Scientist: The target is RimM, a ribosome maturation factor from Actinomycetota.

Its sequence: MSRPIGKSPYVATGRIIKPYSVLGWVKIQSLSTNPLRFDAGNSFILEGNERGDRLLLEETKGHGGGLIGKFRGIDDRDSAAKLSGKLLLVRPEELGESPEDAFWEHQLLGLTVETTEGRRLGEVTEVIETGANDVLLVSGEAEYLIPMIEDAIQRVDLEAEVLVIRPLPGLLEE

The starting minibinder: QFIYADEEEDEEEFRRKLRYLMELYNEMRREYREGGMSEEEFEEFLAFFFKQMRRLLREYRRRRRQ

Folding the sequences together gives this model.
């Protein structure tokens, strides 16, 4: 293990899903509640780039609850395909005043979810971006929507791979 | 048949409703913290809030099976 236990020095703000056109555009899933994060002119460190080289976003357009983007130097489908699945990272100081940007979707996916009373609900299978607080889809014997709100989230323990929630009235189909 | 907007509009509607619920939660939480709402009233709101979230989940599941 070559990284500190706990948070990485980088924060994921998005993920490249797939190529969108033969001209190098890609579909981007936002992991950020900052509406300016994916404005043209922003740059990111691509997951796996050990040198920390930045990828400049030249244009973006909205597309069905997500967006498509054109990065400098990514000008054909083959180059765009090499980005598929990779996270778009920033340093913590680039987050501004949006604390929700501090949560990494890939760290939340797969966490075991349990209540403060020890009841296991399942695992996080989806992080749903809403434009406000993110909402987690938790899947086990049943499915739950767990909003990332102070009243519901007791703690996130990335080392134990556990998300602990408070069993608020009505949250668990009661 | 060649209209992708309907499916994407359905997903956007789900996210918009969820966003509205989250914004409503933040507003009610603030009123509770500022003393404009009793603990009992806030608990009743939370029950309503989570009930609406469960309804949205069921609607979202139904549309994905189409």
């Amino acid at each position: 293990m070559s990284r500190p236990i706990g948070k990485s020095p980088y924060v994921a703000t998005g993920r490249i899903i797939k190529p969108y056109s033969v001209l190098g555009w890609v579909k981007i899933q936002s992991l950020s509640t900052n509406p300016l994060r994916f404005d043209a002119g922003n740059s990111f460190i691509l997951e796996g780039n050990e040198r920390g080289d930045r990828l400049l976003l030249e244009e973006t357009k909205g597309h069905g609850g997500g967006l498509i983007g054109k990065f400098r130097g990514i000008d054909d489908r083959d180059s765009a395909a090499k980005l598929s699945g990779k996270l778009l990272l920033v340093r913590p100081e680039e987050l501004g005043e949006s604390p929700e940007d501090a949560f990494w979707e890939h760290q939340l996916l797969g966490l075991t979810v349990e209540t403060t009373e020890g009841r296991r609900l399942g695992e996080v299978t989806e992080v749903i971006e809403t434009g406000a607080n993110d909402v987690l889809l938790v899947s086990g014997e049943a499915e739950y929507l767990i909003p990332m709100i102070e009243d519901a989230i007791q703690r996130v323990d990335l080392e134990a791979e556990v998300l602990v929630i408070r069993p608020l009235p009505g949250l668990l189909e009661e | 048949q060649f209209i992708y907007a309907d499916e994407e509009e359905d997903e956007e509607e789900f996210r918009r409703k969820l966003r509205y619920l989250m914004e409503l939660y933040n507003e009610m939480r603030r009123e509770y913290r500022e003393g404009g709402m009793s603990e009992e009233e806030f608990e009743e709101f939370l029950a309503f809030f989570f009930k609406q979230m469960r309804r949205l989940l069921r609607e979202y599941r139904r549309r994905r099976r189409q």

What is the site like?

Colleague: Target strands present a hydrophobic patch of Ile128, Val135, Leu137, Leu145 and Pro147, bordered by loops and acidic residues. The binder lays two helices across it. All structures here are models, and the effects on binding are computed from them, not measured.

Scientist: With that binder as the template, what does Arg19→Gly + Arg33→Lys do?

Colleague: Predicted affinity increases, and this mutant becomes the template. In helix 1, Arg19 rests against target Thr130, whereas glycine only grazes Thr130 and Ala132. Position 33 has no steady contact either way. Shedding bulk beside that loop may help, but the contacts don't explain the gain.

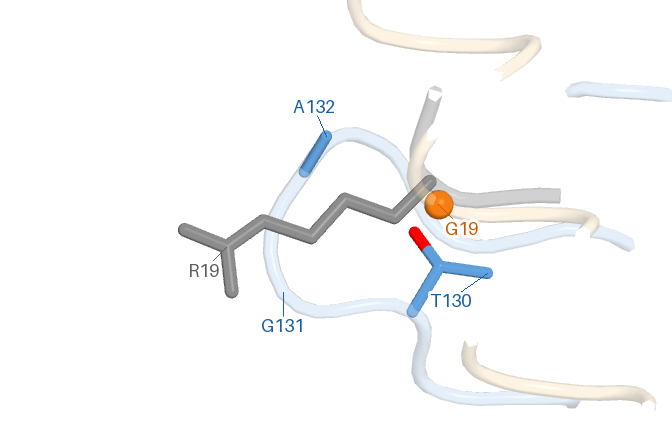
Arg19→Gly near target Thr130, Gly131 and Ala132, with the old side chain gray, the new orange and target residues blue. Here and below, any dashes link polar atoms that lie close in one sampled model; some don't hold up in repeat predictions, and the text doesn't count them.

Scientist: What about Leu46→Ile + Phe50→His, in helix 2?

Colleague: That is expected to reduce affinity. Position 46 stays peripheral. His50 keeps the phenylalanine's contacts with target Pro147, Leu168, Gly170 and Leu171, and adds a hydrogen bond to the Pro169 backbone. That bond may not repay the cost of burying a polar ring among hydrophobic groups.

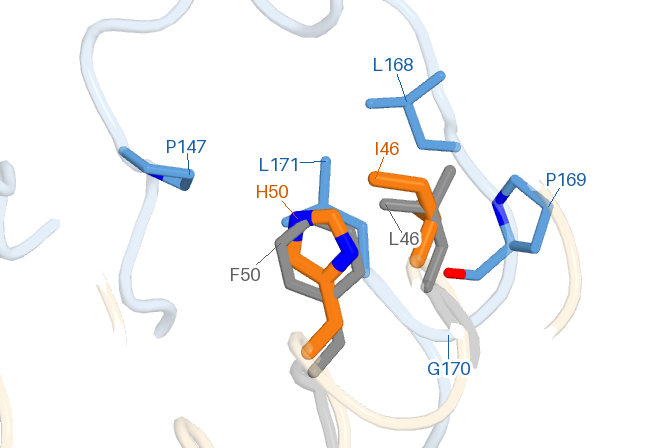
Phe50→His and Leu46→Ile beside target Pro147 and Leu168 through Leu171.

Scientist: And Asn26→Leu + Met53→Ile?

Colleague: Predicted affinity decreases. Leu26 in helix 1 cannot make the asparagine's hydrogen bond to target Asn133. In helix 2, the long, flexible Met53 spans target Val135, Leu145 and Pro147, while the shorter isoleucine reaches only Leu145. Either loss could be responsible.

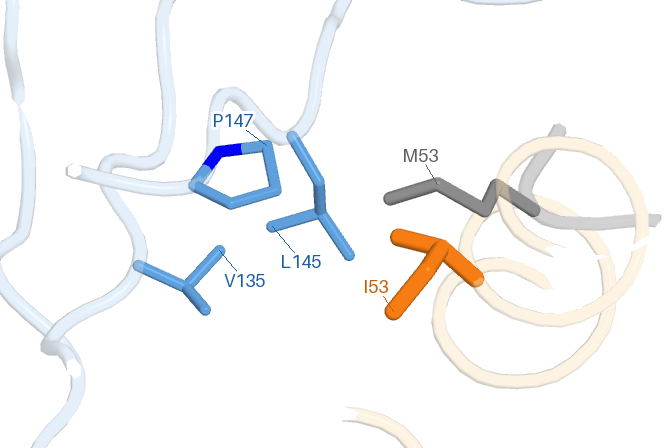
Met53→Ile with target Val135, Leu145 and Pro147.

Scientist: How does Phe42→Ile + Leu46→Ala + Ala47→Leu fare?

Colleague: It lowers predicted affinity. Along helix 2, position 42 loses its faint touch on target Asp151, Ala46 still skims target Pro169, and Leu47 settles against that proline. These small contact differences leave the decrease unexplained.

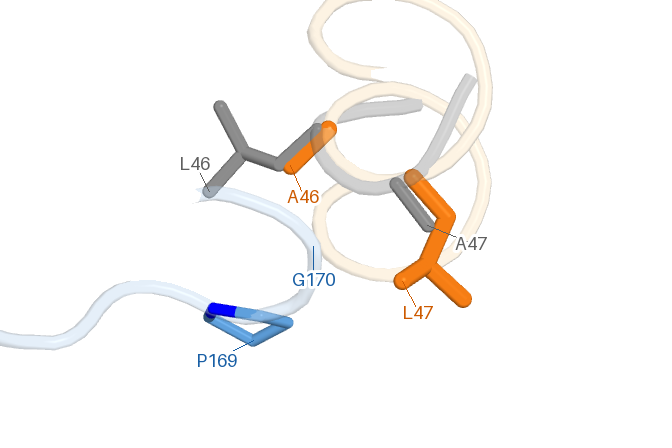
Ala47→Leu and Leu46→Ala near target Pro169 and Gly170, with the old binder overlaid on the new pose.

Scientist: Suppose we take Met22→Asn + Phe50→Glu + Arg54→Ile?

Colleague: Predicted affinity falls sharply, and the binder cannot be placed reliably. In the template, Met22 in helix 1 covers target Asn133, Val135 and Pro147, Phe50 lies against a hydrophobic surface, and Arg54 in helix 2 pairs with target Glu173. Putting polar groups at both nonpolar positions is plausibly costly, though the three changes aren't separated.

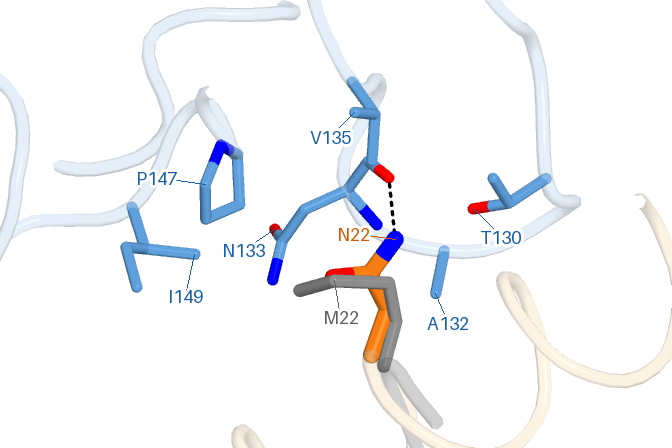
Met22→Asn amid target Thr130, Ala132, Asn133, Val135, Pro147 and Ile149.

Scientist: What comes of Leu46→Ser + Phe50→Met?

Colleague: A decrease in predicted affinity. Ser46, like leucine, just brushes target Pro169. Met50 retains target Pro147, Gly170 and Leu171 but misses Leu168, suggesting that a broad ring fills this spot better than a thin chain.

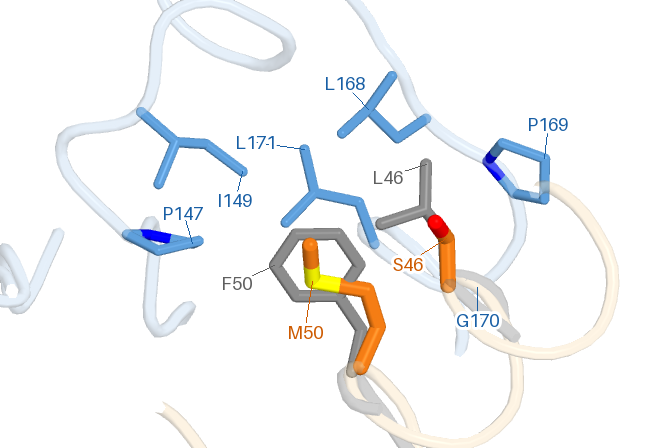
Phe50→Met and Leu46→Ser near target Pro147, Ile149 and Leu168 through Leu171, with the old binder overlaid.

Scientist: And Arg15→Tyr + Arg54→Ser?

Colleague: Predicted affinity is essentially unchanged, so the template stays. Tyr15 in helix 1 keeps target Ile128 but loses a hydrogen bond to the Glu129 backbone. Ser54 gives up target Glu173 while still bonding to the Gly170 backbone. New contacts elsewhere, such as binder Phe50 with target Ile149, may compensate.

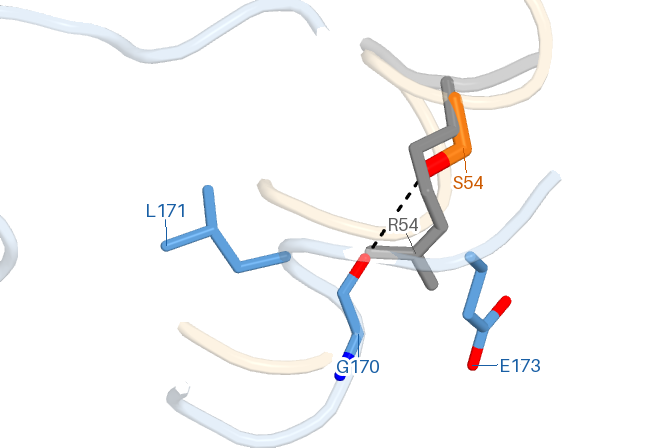
Arg54→Ser beside target Gly170, Leu171 and Glu173, with the old binder overlaid.

Scientist: What happens with Leu18→Lys + Leu57→Gln?

Colleague: This is expected to reduce affinity greatly, and no dependable pose emerges. In the template, Leu18 in helix 1 sits on target Ile128, Thr130 and Val135, and Leu57 in helix 2 on Leu137 and Leu145. That largely greasy surface probably offers little to a charge or an amide stripped of water.

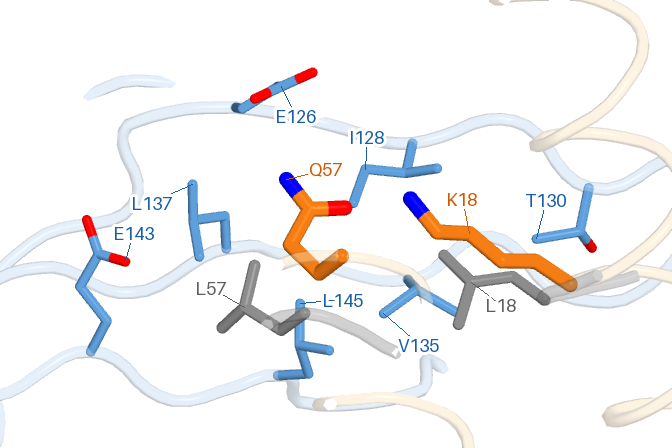
Leu18→Lys and Leu57→Gln with target residues including Ile128, Val135, Leu137 and Leu145.

Scientist: How about Met22→Phe + Leu46→Ile + Phe49→Leu?

Colleague: Predicted affinity goes down. Phe22 keeps target Val135 and Pro147 but leaves Asn133, Leu49 in helix 2 loses Pro147, and position 46 remains marginal. Binder Leu18 and Leu57 also slip off target Ile128 and Leu137. Hydrophobic character alone seems insufficient without the shape to match.

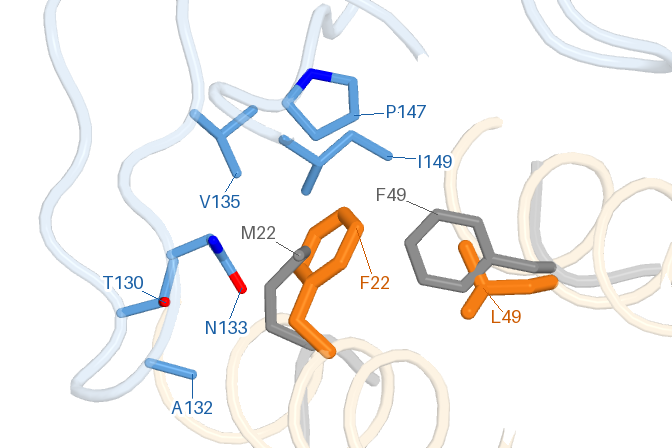
Met22→Phe and Phe49→Leu near target Asn133, Val135, Pro147 and Ile149.

Scientist: And Arg15→Lys + Arg54→Asn?

Colleague: Predicted affinity holds about level, and the template is retained. Lys15 stays on target Ile128 without the Glu129 hydrogen bond. Asn54 bonds to the backbone of target Gly170 and Glu173 but forms no salt bridge. Again, the arginines look replaceable.

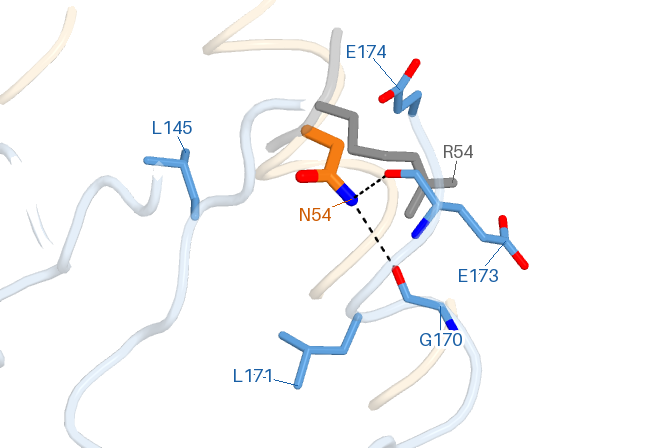
Arg54→Asn near target Leu145, Gly170, Leu171, Glu173 and Glu174.

Scientist: What does Met22→Ile + Ala47→Glu give?

Colleague: It is expected to enhance affinity, and becomes the template. Ile22 nestles against target Ala132 and Asn133, leaving Val135 and Pro147. Glu47 presses on target Pro169, which alanine only grazes, and binder Leu46 joins it. Binder Leu18 and Leu57 lose target Ile128 and Leu137, so a better fit against the loops may outweigh some lost strand contact.

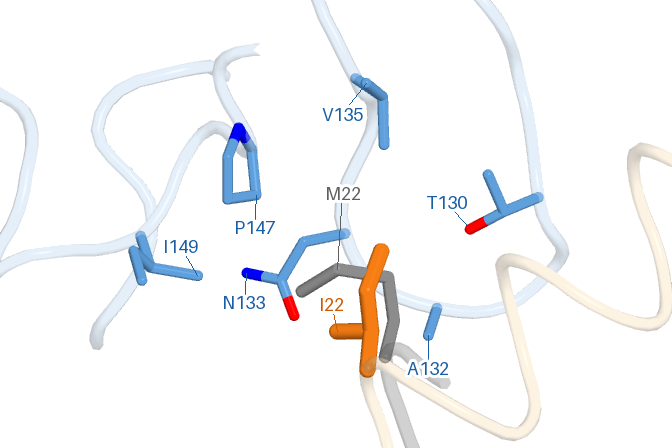
Met22→Ile amid target Thr130, Ala132, Asn133, Val135, Pro147 and Ile149.

Scientist: From there, Arg15→Gln + Arg29→Met?

Colleague: There is little difference in predicted affinity, so neither is kept. Gln15 leans on target Glu129, which arginine now scarcely reaches. Met29 in helix 1 stays against target Asp151 but forfeits salt bridges to it and Glu150. Exposed ion pairs often add little, since water competes for them.

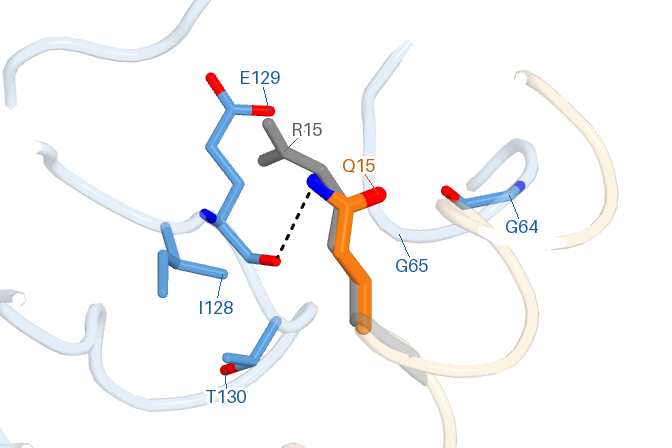
Arg15→Gln near target Ile128, Glu129 and Thr130, with the old binder overlaid.

Scientist: And Phe49→Ile + Phe50→Gln?

Colleague: Predicted affinity decreases. Both positions lose target Pro147, and Gln50 also loses Leu168, keeping Gly170 and Leu171. Binder Leu18 and Ile22 gain contact with target Val135, apparently not enough. Aromatic faces stack well on proline, which may explain the value of these phenylalanines.

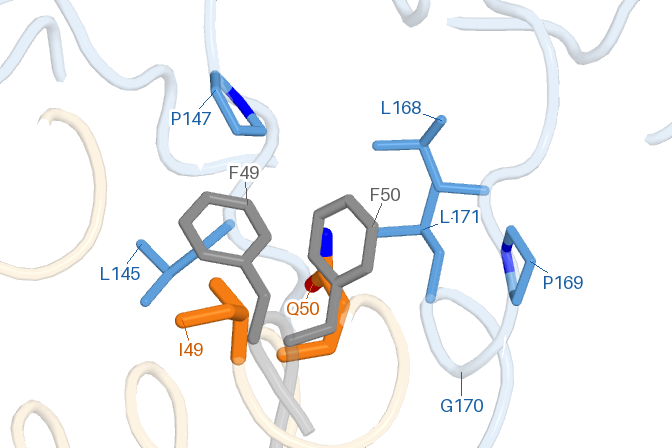
Phe50→Gln and Phe49→Ile near target Leu145, Pro147 and Leu168 through Leu171.

Scientist: What of Asn26→His + Tyr32→Phe + Ser38→Thr?

Colleague: Predicted affinity rises, making this the template. His26 preserves the hydrogen bond to target Asn133. Positions 32, in helix 1, and 38, in the binder's loop, have no steady target contact before or after. The contacts don't reveal which change helps.

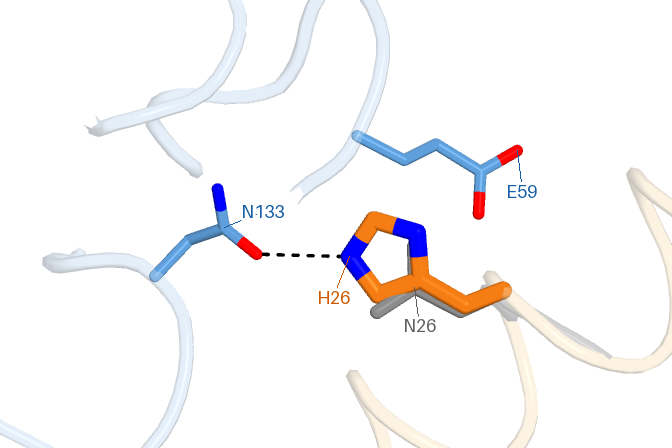
Asn26→His with target Asn133 and Glu59, with the old binder overlaid.

Scientist: How does Tyr25→Arg + Arg61→Tyr do?

Colleague: Predicted affinity drops steeply, with no trustworthy pose. In the template, Tyr25 in helix 1 lies against target Ile149 and hydrogen-bonds to Asp151, while Arg61 in helix 2 forms a salt bridge with Glu143. Arginine may be a poor substitute for the ring, and tyrosine cannot form that bridge. Either could matter.

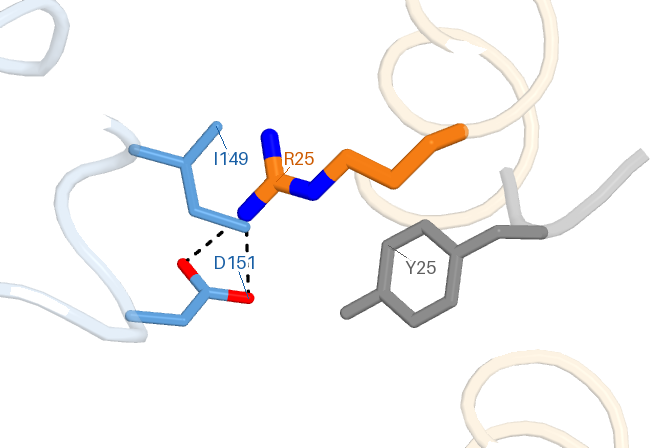
Tyr25→Arg beside target Ile149 and Asp151.

Scientist: And Ile22→Met + Lys51→Arg?

Colleague: A large decrease in affinity is predicted. Met22 keeps target Ala132 and Asn133 and adds Pro147, but binder Phe49 and Met53 both lose that proline. Position 51, in helix 2, stays clear of the target. Methionine may crowd its neighbors off Pro147 in this template.

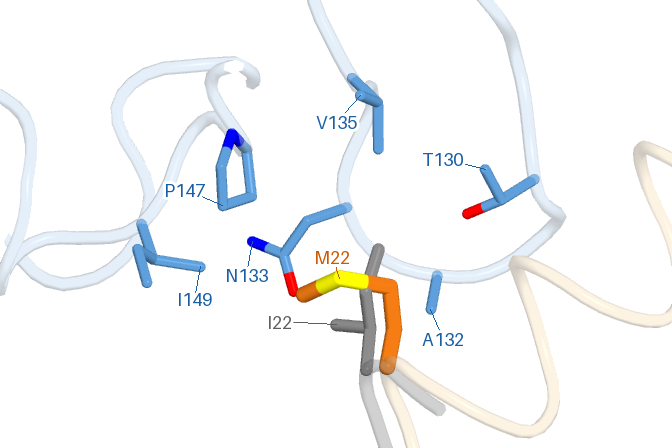
Ile22→Met amid target Thr130, Ala132, Asn133, Val135, Pro147 and Ile149.

Scientist: What about Tyr20→Ala + Lys51→Arg?

Colleague: Predicted affinity barely moves, and the template stands. Neither position 20, in helix 1, nor position 51 steadily touches the target, before or after. With Arg51 tolerated here, Met22 is the likelier cause of the previous drop.

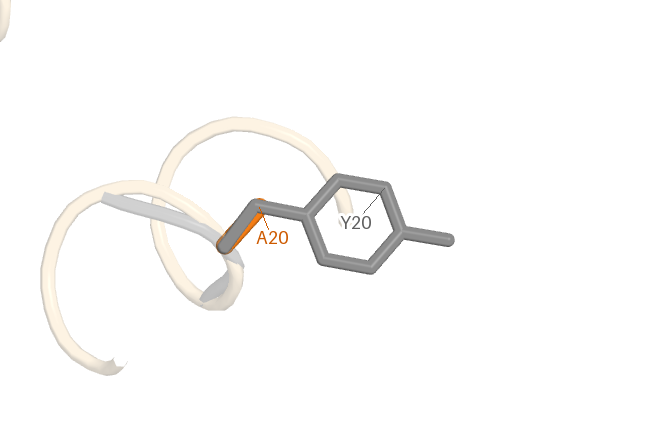
Tyr20→Ala, with no target residue close enough to be drawn.

Scientist: Which design is best overall?

Colleague: The one carrying Arg19→Gly + Met22→Ile + Asn26→His + Tyr32→Phe + Arg33→Lys + Ser38→Thr + Ala47→Glu. Its predicted affinity is far above the starting binder's, and its interface is modelled with confidence.

Its sequence: QFIYADEEEDEEEFRRKLGYLIELYHEMRREFKEGGMTEEEFEEFLEFFFKQMRRLLREYRRRRRQ

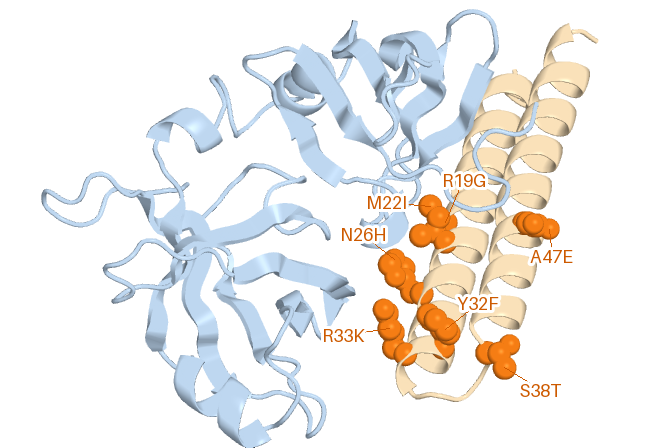
The whole final complex, with the target pale blue, the binder pale orange and side chains that differ from the start as orange spheres.

Scientist: So what does this target want from a binder?

Colleague: The predictions favor a closely fitted hydrophobic center, though every change comes with others, so individual roles are inferred. In helix 2, that means aromatic Phe49 and Phe50 on target Pro147, with Phe50 also reaching Leu168 and Leu171, a long Met53 across Val135 and Leu145, and a nonpolar Leu57 on Leu145. In helix 1, it means Leu18 against target Thr130 and a compact, branched Ile22 against Ala132 and Asn133.

Around that center, they favor Tyr25 bridging target Ile149 and Asp151, a hydrogen-bonding residue at 26 for Asn133, and Arg61 facing Glu143. Gly19 and Glu47 accompany predicted gains, while binder positions 15, 29 and 54 tolerate alternatives. They argue against polar or charged groups in the hydrophobic center, smaller replacements for Phe49 and Phe50, and side chains that gain a contact by displacing their neighbors.